# Tuning a minibinder against a Pseudomonas monooxygenase family protein

The target is an antibiotic biosynthesis monooxygenase family protein from an unclassified Pseudomonas.

Target sequence: MPITAINTVAIHGIPGQAAPLHARLQQLLEVLLRHSGCATYGLIRSHEDDNTWIMTGYWYSAASLIEHLNMPCLGALFELTADRLATGLRFATYRIADSASS

Starting binder: MRKVDVEIQFDVFFPKDKNGREVAVVIAKVRVRDDNGNERVYRFTFYNVDDPKRIQKIFQAIYNFFFFRYFNQ

Co-folded model of the target and the binder:
Amino acid sequence: MPITAINTVAIHGIPGQAAPLHARLQQLLEVLLRHSGCATYGLIRSHEDDNTWIMTGYWYSAASLIEHLNMPCLGALFELTADRLATGLRFATYRIADSASS
Amino acid sequence: MRKVDVEIQFDVFFPKDKNGREVAVVIAKVRVRDDNGNERVYRFTFYNVDDPKRIQKIFQAIYNFFFFRYFNQ
């Protein structure tokens, strides 16, 4: 099955909170990897900014990515801001260049 | 059918009001770029939104308005 869609979430962490933030994101990552439409999902830390974390999901279809962005488990990301572990979230989605399938 | 790239920046701030109490402010910046390279930026500001569930609903409403239309057609 080819990957057709990609999403990213950048999490702008509060300085000094890296350990609890990492733990929360890893827990979320394990849930996200169980989605059948997800080929893989990764978590990395920004090379340029120690307080920025980047999650990247790779999806077999645009429909699966849309389901992901409406999943209740993404609430864990918004809890990070309420818990003062992060100040911002940046969501982006991308199509793979070959979009001949419909 | 037009192809559009969409990005959402979602920032949560806790400024203090006149009485020194923290007030949650959510700013969503939406960037839309079409196949011709034209770009539009939309900015939404929400005040007194401190419940994570409400913040998630705001995100989903914005996302569904901009992303769902382009990924489901």
């Amino acid at each position: 099955m080819p990957i057709t869609a990609i999403n990213t979430v950048a999490i702008h962490g509060i300085p000094g909170q890296a350990a609890p933030l990492h733990a929360r994101l890893q827990q979320l990552l394990e849930v996200l990897l169980r989605h059948s439409g997800c080929a893989t999902y990764g978590l990395i830390r920004s090379h340029e900014d120690d307080n920025t974390w980047i999650m990247t999901g790779y999806w077999y279809s645009a429909a699966s990515l849309i389901e992901h962005l409406n999943m209740p488990c993404l609430g864990a990301l918004f809890e990070l801001t309420a818990d003062r572990l992060a100040t911002g979230l940046r969501f982006a989605t991308y199509r793979i260049a070959d979009s001949a399938s419909s | 059918m037009r192809k559009v790239d969409v990005e959402i920046q979602f920032d949560v701030f806790f400024p203090k009001d006149k009485n020194g109490r923290e007030v949650a402010v959510v700013i969503a910046k939406v960037r839309v770029r079409d196949d011709n390279g034209n770009e539009r930026v939309y900015r939404f500001t929400f005040y007194n939104v401190d419940d994570p569930k409400r913040i998630q609903k705001i995100f989903q409403a914005i996302y569904n308005f901009f992303f769902f239309r382009y990924f489901n057609q």

All structures and binding effects described here come from computation, not measurement.

## The strand and the helix

The first design changes binder glutamate 7 to glutamine and phenylalanine 14 to tyrosine. Glu7, on the first strand, touches target Ala92 and forms a salt bridge with Arg90; Phe14, in a loop, rests on target Thr81 and Arg84. This variant should bind about as well as the starting binder, which remains the reference. Gln7 keeps both neighbors but loses the salt bridge, while Tyr14 hydrogen-bonds to the target's Thr81 backbone, so the effects may cancel.

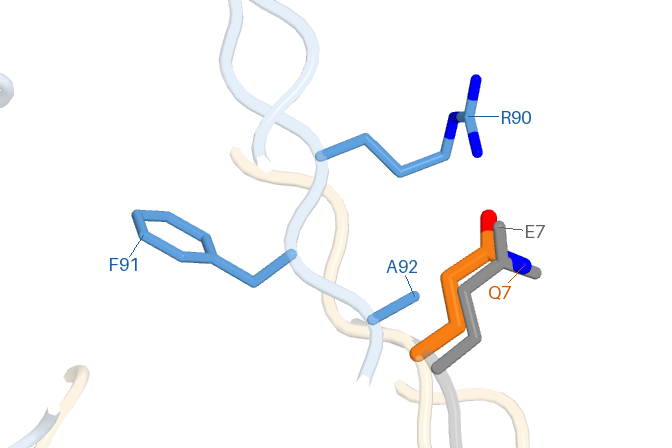
Glutamate 7 to glutamine beside target Arg90, Phe91 and Ala92, with the old side chain gray, the new one orange and the target blue. These views use one predicted model apiece and draw its polar contacts as dashes; the text follows the consensus of the predictions, so the two can differ.

Next come isoleucine 8 to glutamine, phenylalanine 59 to aspartate and asparagine 64 to serine. Ile8 pairs its backbone with target Phe91. On the binder's helix, Phe59 lies against target Phe78 and Phe91, and Asn64 hydrogen-bonds to target Asn70. Compared with the reference, these mutations produce far looser predicted binding, and no reliable bound arrangement emerges. Burying a charge among aromatic rings is a plausible cause, though the other mutations may contribute.

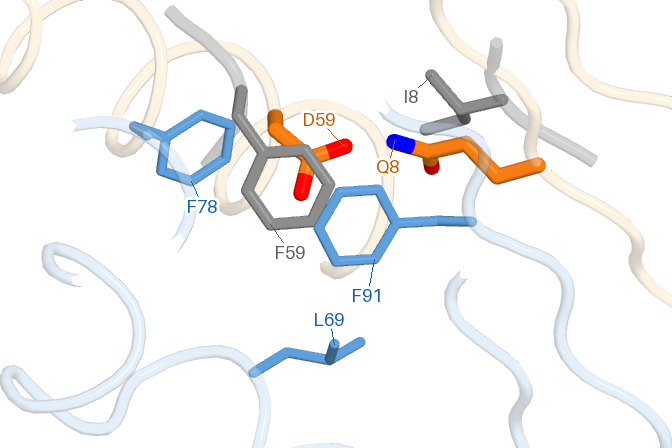
Phenylalanine 59 to aspartate and isoleucine 8 to glutamine, with target Leu69, Phe78 and Phe91.

Further along the helix, tyrosine 63 goes to phenylalanine and phenylalanine 68 to valine. They touch target Leu69 and Ile66, respectively. The change is predicted to help binding, and this design becomes the reference. Phe63 reaches both target residues, while Val68 makes no lasting contact. Removing the hydroxyl may suit this greasy patch, but neither mutation is tested alone.

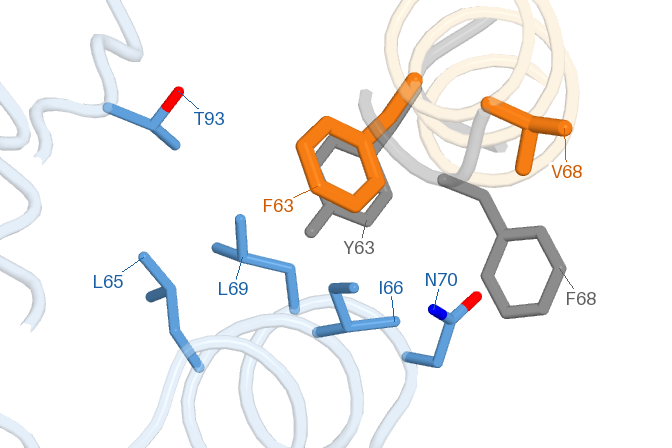
Tyrosine 63 to phenylalanine and phenylalanine 68 to valine, with target Leu65, Ile66, Leu69, Asn70 and Thr93.

Back on the strand, glutamate 7 becomes methionine and aspartate 11 becomes glutamate. Glu7 bridges to target Arg90, whereas Asp11 only grazes target Thr87 and Gly88. I read the prediction as a loss for binding. Met7 retains contact with target Ala92, and Glu11 takes over the salt bridge. Apparently a bridge from this new position does not make up for the exchange.

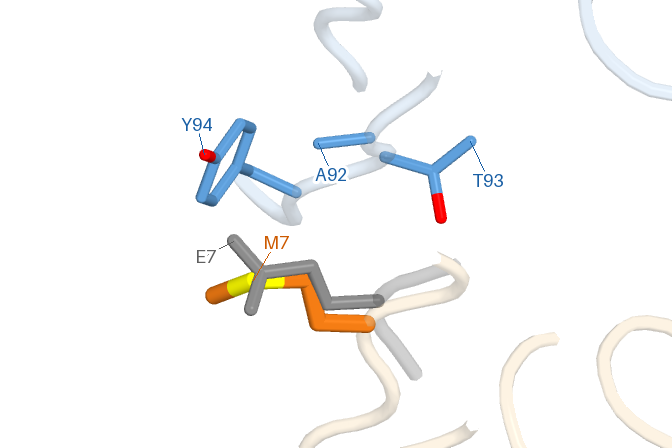
Glutamate 7 to methionine near target Ala92, Thr93 and Tyr94, with the old binder overlaid on the new pose.

Phenylalanine 10 to leucine alters a residue whose backbone hydrogen-bonds to target Leu89. The variant should bind more tightly than the reference, and it takes over that role. Leu10 preserves the hydrogen bond and also nestles against target Phe78. A smaller, more flexible hydrophobic side chain probably fits better beside that ring.

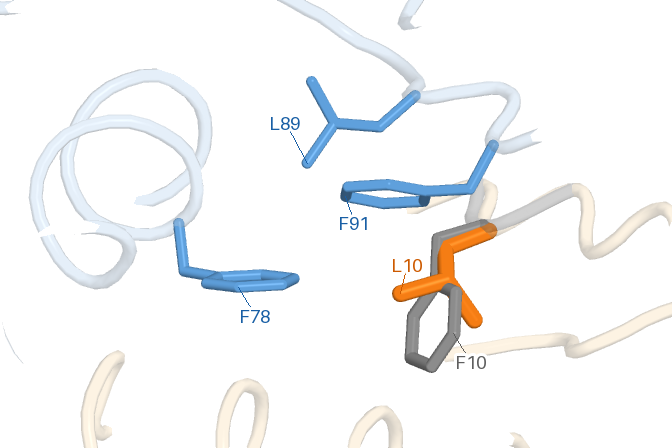
Phenylalanine 10 to leucine, with target Phe78, Leu89 and Phe91.

Aspartate 5 to histidine replaces a residue that now only brushes target Thr93 and Arg95. Set against the reference, it produces equivalent predicted binding and is not kept. His5 leans on target Tyr94, and binder Phe71 meets target Arg95. New contacts evidently need not bring a net gain.

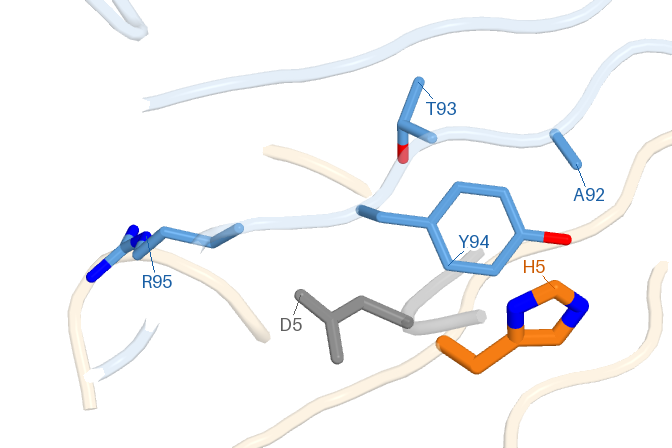
Aspartate 5 to histidine, with target Ala92, Thr93, Tyr94 and Arg95.

## The aromatic patch and nearby arginines

The next design combines glutamate 22 to aspartate with phenylalanine 59 to glutamine. Glu22 forms a salt bridge from a loop to target Arg84, and Phe59 sits among target Leu69, Phe78 and Phe91. The change is expected to hurt binding. Asp22 keeps its bridge, while Gln59 touches target Phe78 and hydrogen-bonds to the Leu69 backbone. The binder shifts, its strand takes different backbone partners, and its Glu7 loses target Arg90. Both polar replacements at position 59 thus accompany a disturbed pose, suggesting that the ring anchors the binder.

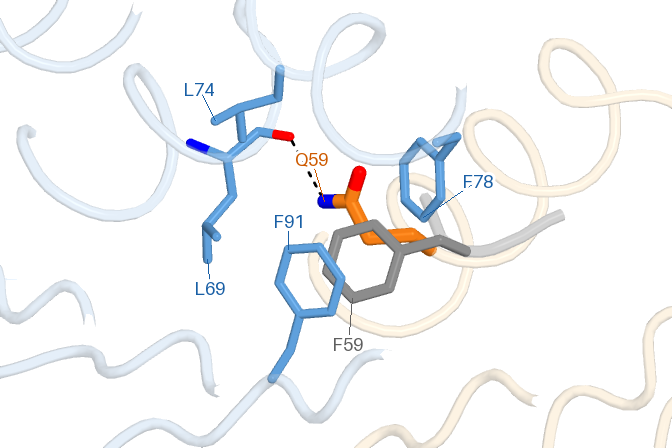
Phenylalanine 59 to glutamine, with target Leu69, Leu74, Phe78 and Phe91.

Another design makes glutamate 7 an aspartate, glutamine 9 an isoleucine and aspartate 50 an arginine. Glu7 and Gln9 both hold target Arg90, by a salt bridge and a hydrogen bond; Asp50 skims target Ala82. As I see it, this is a predicted loss for binding. Asp7 still bridges to target Arg90, but Ile9 can only lean on it, and Arg50 finds no stable partner. The missing hydrogen bond may be part of the cost.

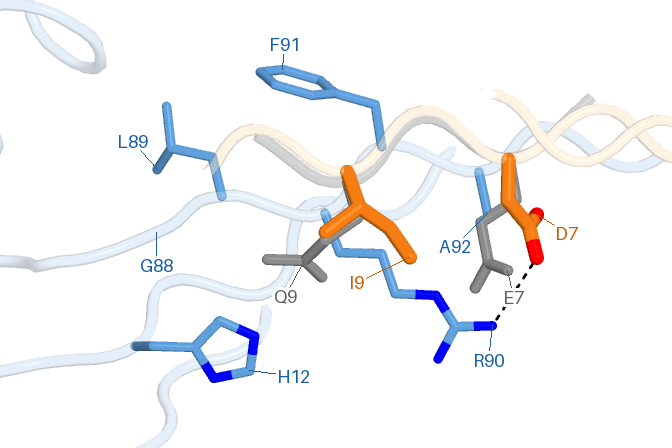
Glutamate 7 to aspartate and glutamine 9 to isoleucine, with target His12, Gly88, Leu89, Arg90, Phe91 and Ala92.

## The strand's outer end and the helix face

Aspartate 5 to methionine arrives with valine 6 to isoleucine. Asp5 has little contact with the target, and Val6 pairs its backbone with target Thr93. This variant should bind more tightly, so it becomes the reference. Met5 rests on target Tyr94, Ile6 keeps the pairing, and binder Val4 and Phe71 both engage target Arg95, the former backbone to backbone. Histidine also reached Tyr94 without benefit, so methionine's fit, the added bulk of Ile6 or the longer pairing may be what matters.

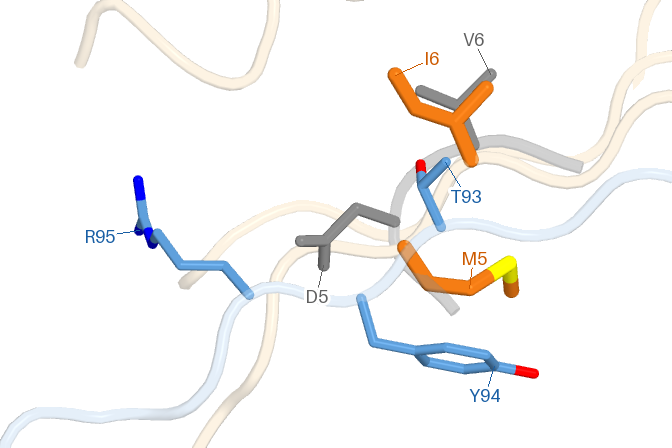
Valine 6 to isoleucine and aspartate 5 to methionine, with target Thr93, Tyr94 and Arg95.

Valine 4 to alanine, isoleucine 55 to leucine and phenylalanine 67 to tyrosine follow together. Val4 makes that backbone bond to target Arg95, while Ile55 touches target Phe78 and Phe67 touches target Ile66. Compared with the reference, they produce tighter predicted binding, and all are carried forward. Leu55 and Tyr67 keep the same partners, and Ala4 gives up its bond. The contacts do not explain the gain.

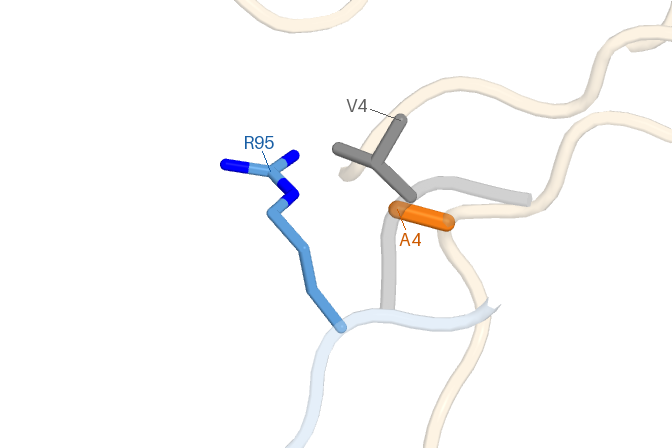
Valine 4 to alanine beside target Arg95.

Isoleucine 8 to valine trims a residue whose backbone pairs with target Phe91. The change is neutral for predicted binding, and Ile8 stays. Val8 maintains the pairing, as expected of another branched, strand-favoring residue. Nearby, binder Glu7 regains its salt bridge to target Arg90 as binder Gln9 loses a hydrogen bond to target His12.

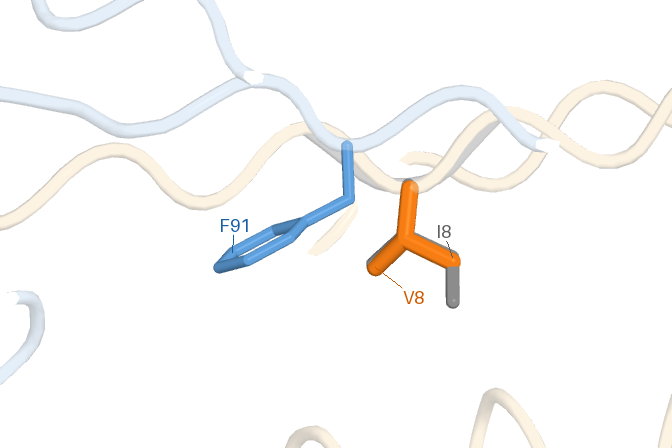
Isoleucine 8 to valine beside target Phe91.

## The start of the helix and the interface rim

Alanine 4 to threonine is paired with proline 52 to alanine. Ala4 hardly reaches the target, whereas Pro52 fits against target Phe78, Glu79 and Ala82. I take the result as a predicted loss for binding. Thr4 restores the backbone bond to target Arg95, but Ala52 no longer reaches Ala82. Binder Asp35 also loses its salt bridge to target Arg95, and binder Gln9 its bond to target His12. These losses seem to outweigh the restored bond.

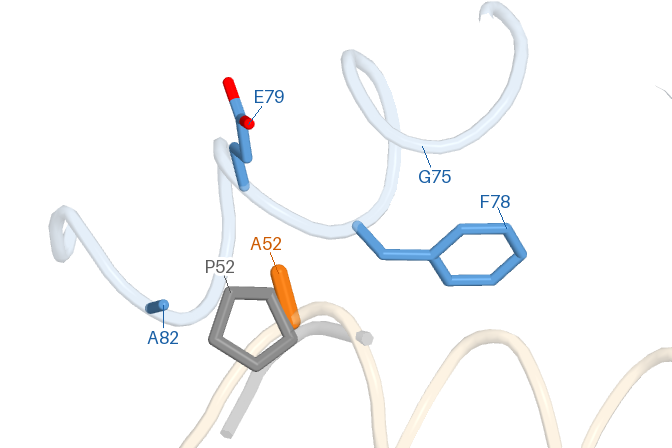
Proline 52 to alanine, with target Gly75, Phe78, Glu79 and Ala82.

Proline 52 to alanine returns, now with glutamine 9 to serine. Gln9 hydrogen-bonds to target His12 and lies along Arg90. This variant should bind less tightly than the reference. Ser9 appears too short to keep either interaction, and Ala52 again misses target Ala82. Either shortfall could be responsible.

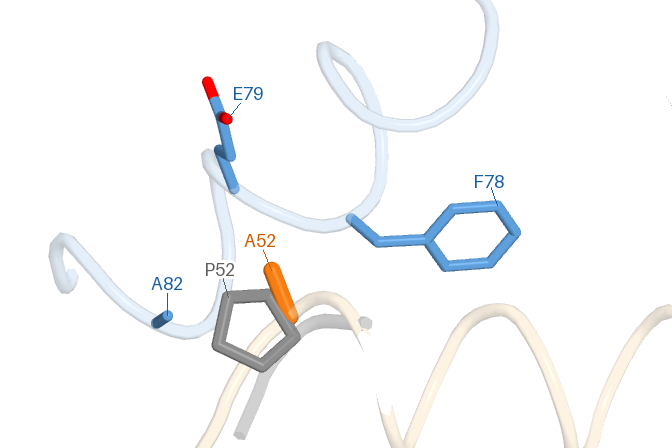
Proline 52 to alanine, with target Phe78, Glu79 and Ala82.

The same proline 52 to alanine mutation is then combined with phenylalanine 14 to tryptophan, where the old ring rests on target Arg84. Relative to the reference, the pair produces much looser predicted binding. Trp14 still meets Arg84, but Ala52 scarcely reaches even target Phe78, and binder Phe59 loses target Leu69. The helix appears less well seated, perhaps because proline's rigid ring both fills space and steadies its start.

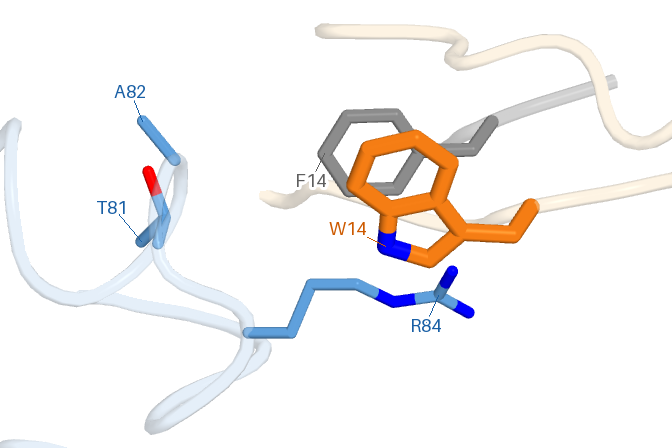
Phenylalanine 14 to tryptophan, with target Thr81, Ala82 and Arg84.

Glutamate 7 to histidine comes with glutamine 56 to arginine. Glu7 lies against target Arg90; Gln56 touches target Phe78 and hydrogen-bonds to the Met71 backbone. The change is predicted to hurt binding. His7 turns toward target Ala92 and Tyr94, and Arg56 lies on target Pro72 and Phe78, leaving the Met71 bond to binder Gln60. Giving up an acid and adding a base may be unwelcome on a target face that carries several arginines.

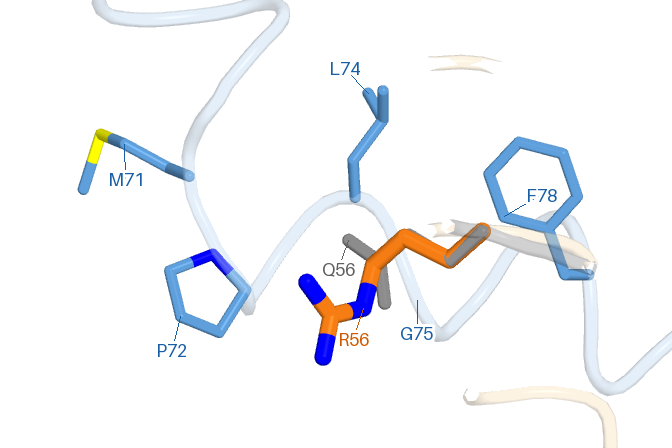
Glutamine 56 to arginine, with target Met71, Pro72, Leu74, Gly75 and Phe78.

Glutamine 9 to threonine accompanies phenylalanine 14 to tryptophan. Gln9 contacts target His12 and Arg90, and Phe14 contacts target Arg84. To my eye, the prediction leaves binding unchanged, and the reference stands. Both arginine contacts survive, although the His12 bond does not. Tryptophan can therefore be tolerated, which points to Ala52, alone or with Trp14, as the cause of the earlier large drop.

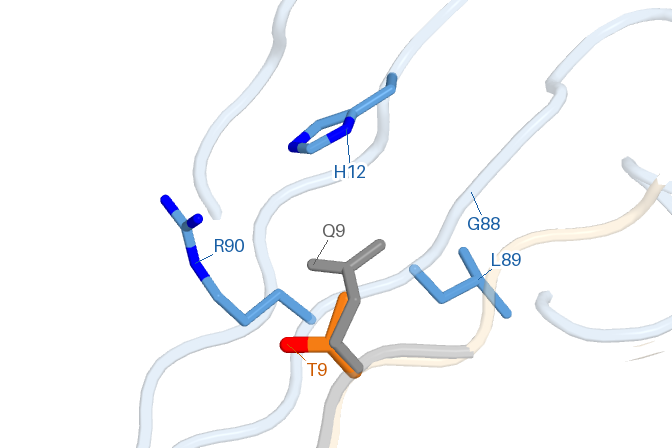
Glutamine 9 to threonine, with target His12, Gly88, Leu89 and Arg90.

Phenylalanine 71 to alanine removes a ring that lies on target Arg95 at the helix's far end. The variant should bind about as well as the reference and is not adopted. Ala71 largely loses that contact, but binder Met5 moves onto target Arg95 and binder Ala4 onto Tyr94, which may compensate.

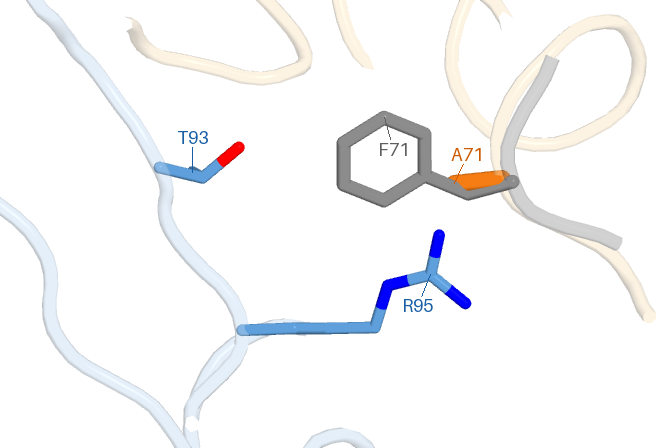
Phenylalanine 71 to alanine, with target Thr93 and Arg95.

## The whole interface

The best design is the standing reference, carrying Ala4, Met5, Ile6, Leu10, Leu55, Phe63, Tyr67 and Val68. It is predicted to bind far more tightly than the starting binder, with a confidently modelled interface.

Final binder: MRKAMIEIQLDVFFPKDKNGREVAVVIAKVRVRDDNGNERVYRFTFYNVDDPKRLQKIFQAIFNFFYVRYFNQ

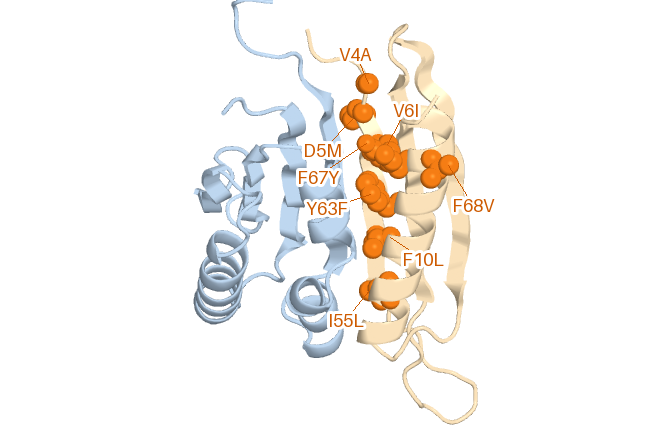
The final complex, with the target pale blue, the binder pale orange and side chains that differ from the start as orange spheres.

The predictions favor a binder strand whose positions 6, 8, 10 and 12 pair with the backbone of target Thr93, Phe91, Leu89 and Thr87. Aliphatic side chains suit these positions, and leucine at 10 is the only gain traced to a single mutation. Around target Phe78, the binder does best with Pro52, Leu55 and an aromatic ring at 59, while Phe63 and Tyr67 cover the target's Ile66 patch.

At the margins, the favored binder keeps Gln56, Gln60 and Asn64 for hydrogen bonds to target Asn70 and Met71, and acids at 7, 22 and 35 near the target's arginines. Position 9 accepts glutamine or threonine, position 14 accepts various aromatic rings, and the rings at 68 and 71 appear dispensable. The predictions argue against polar residues at 59, alanine at 52 and added positive charge, although each was tried only alongside other mutations.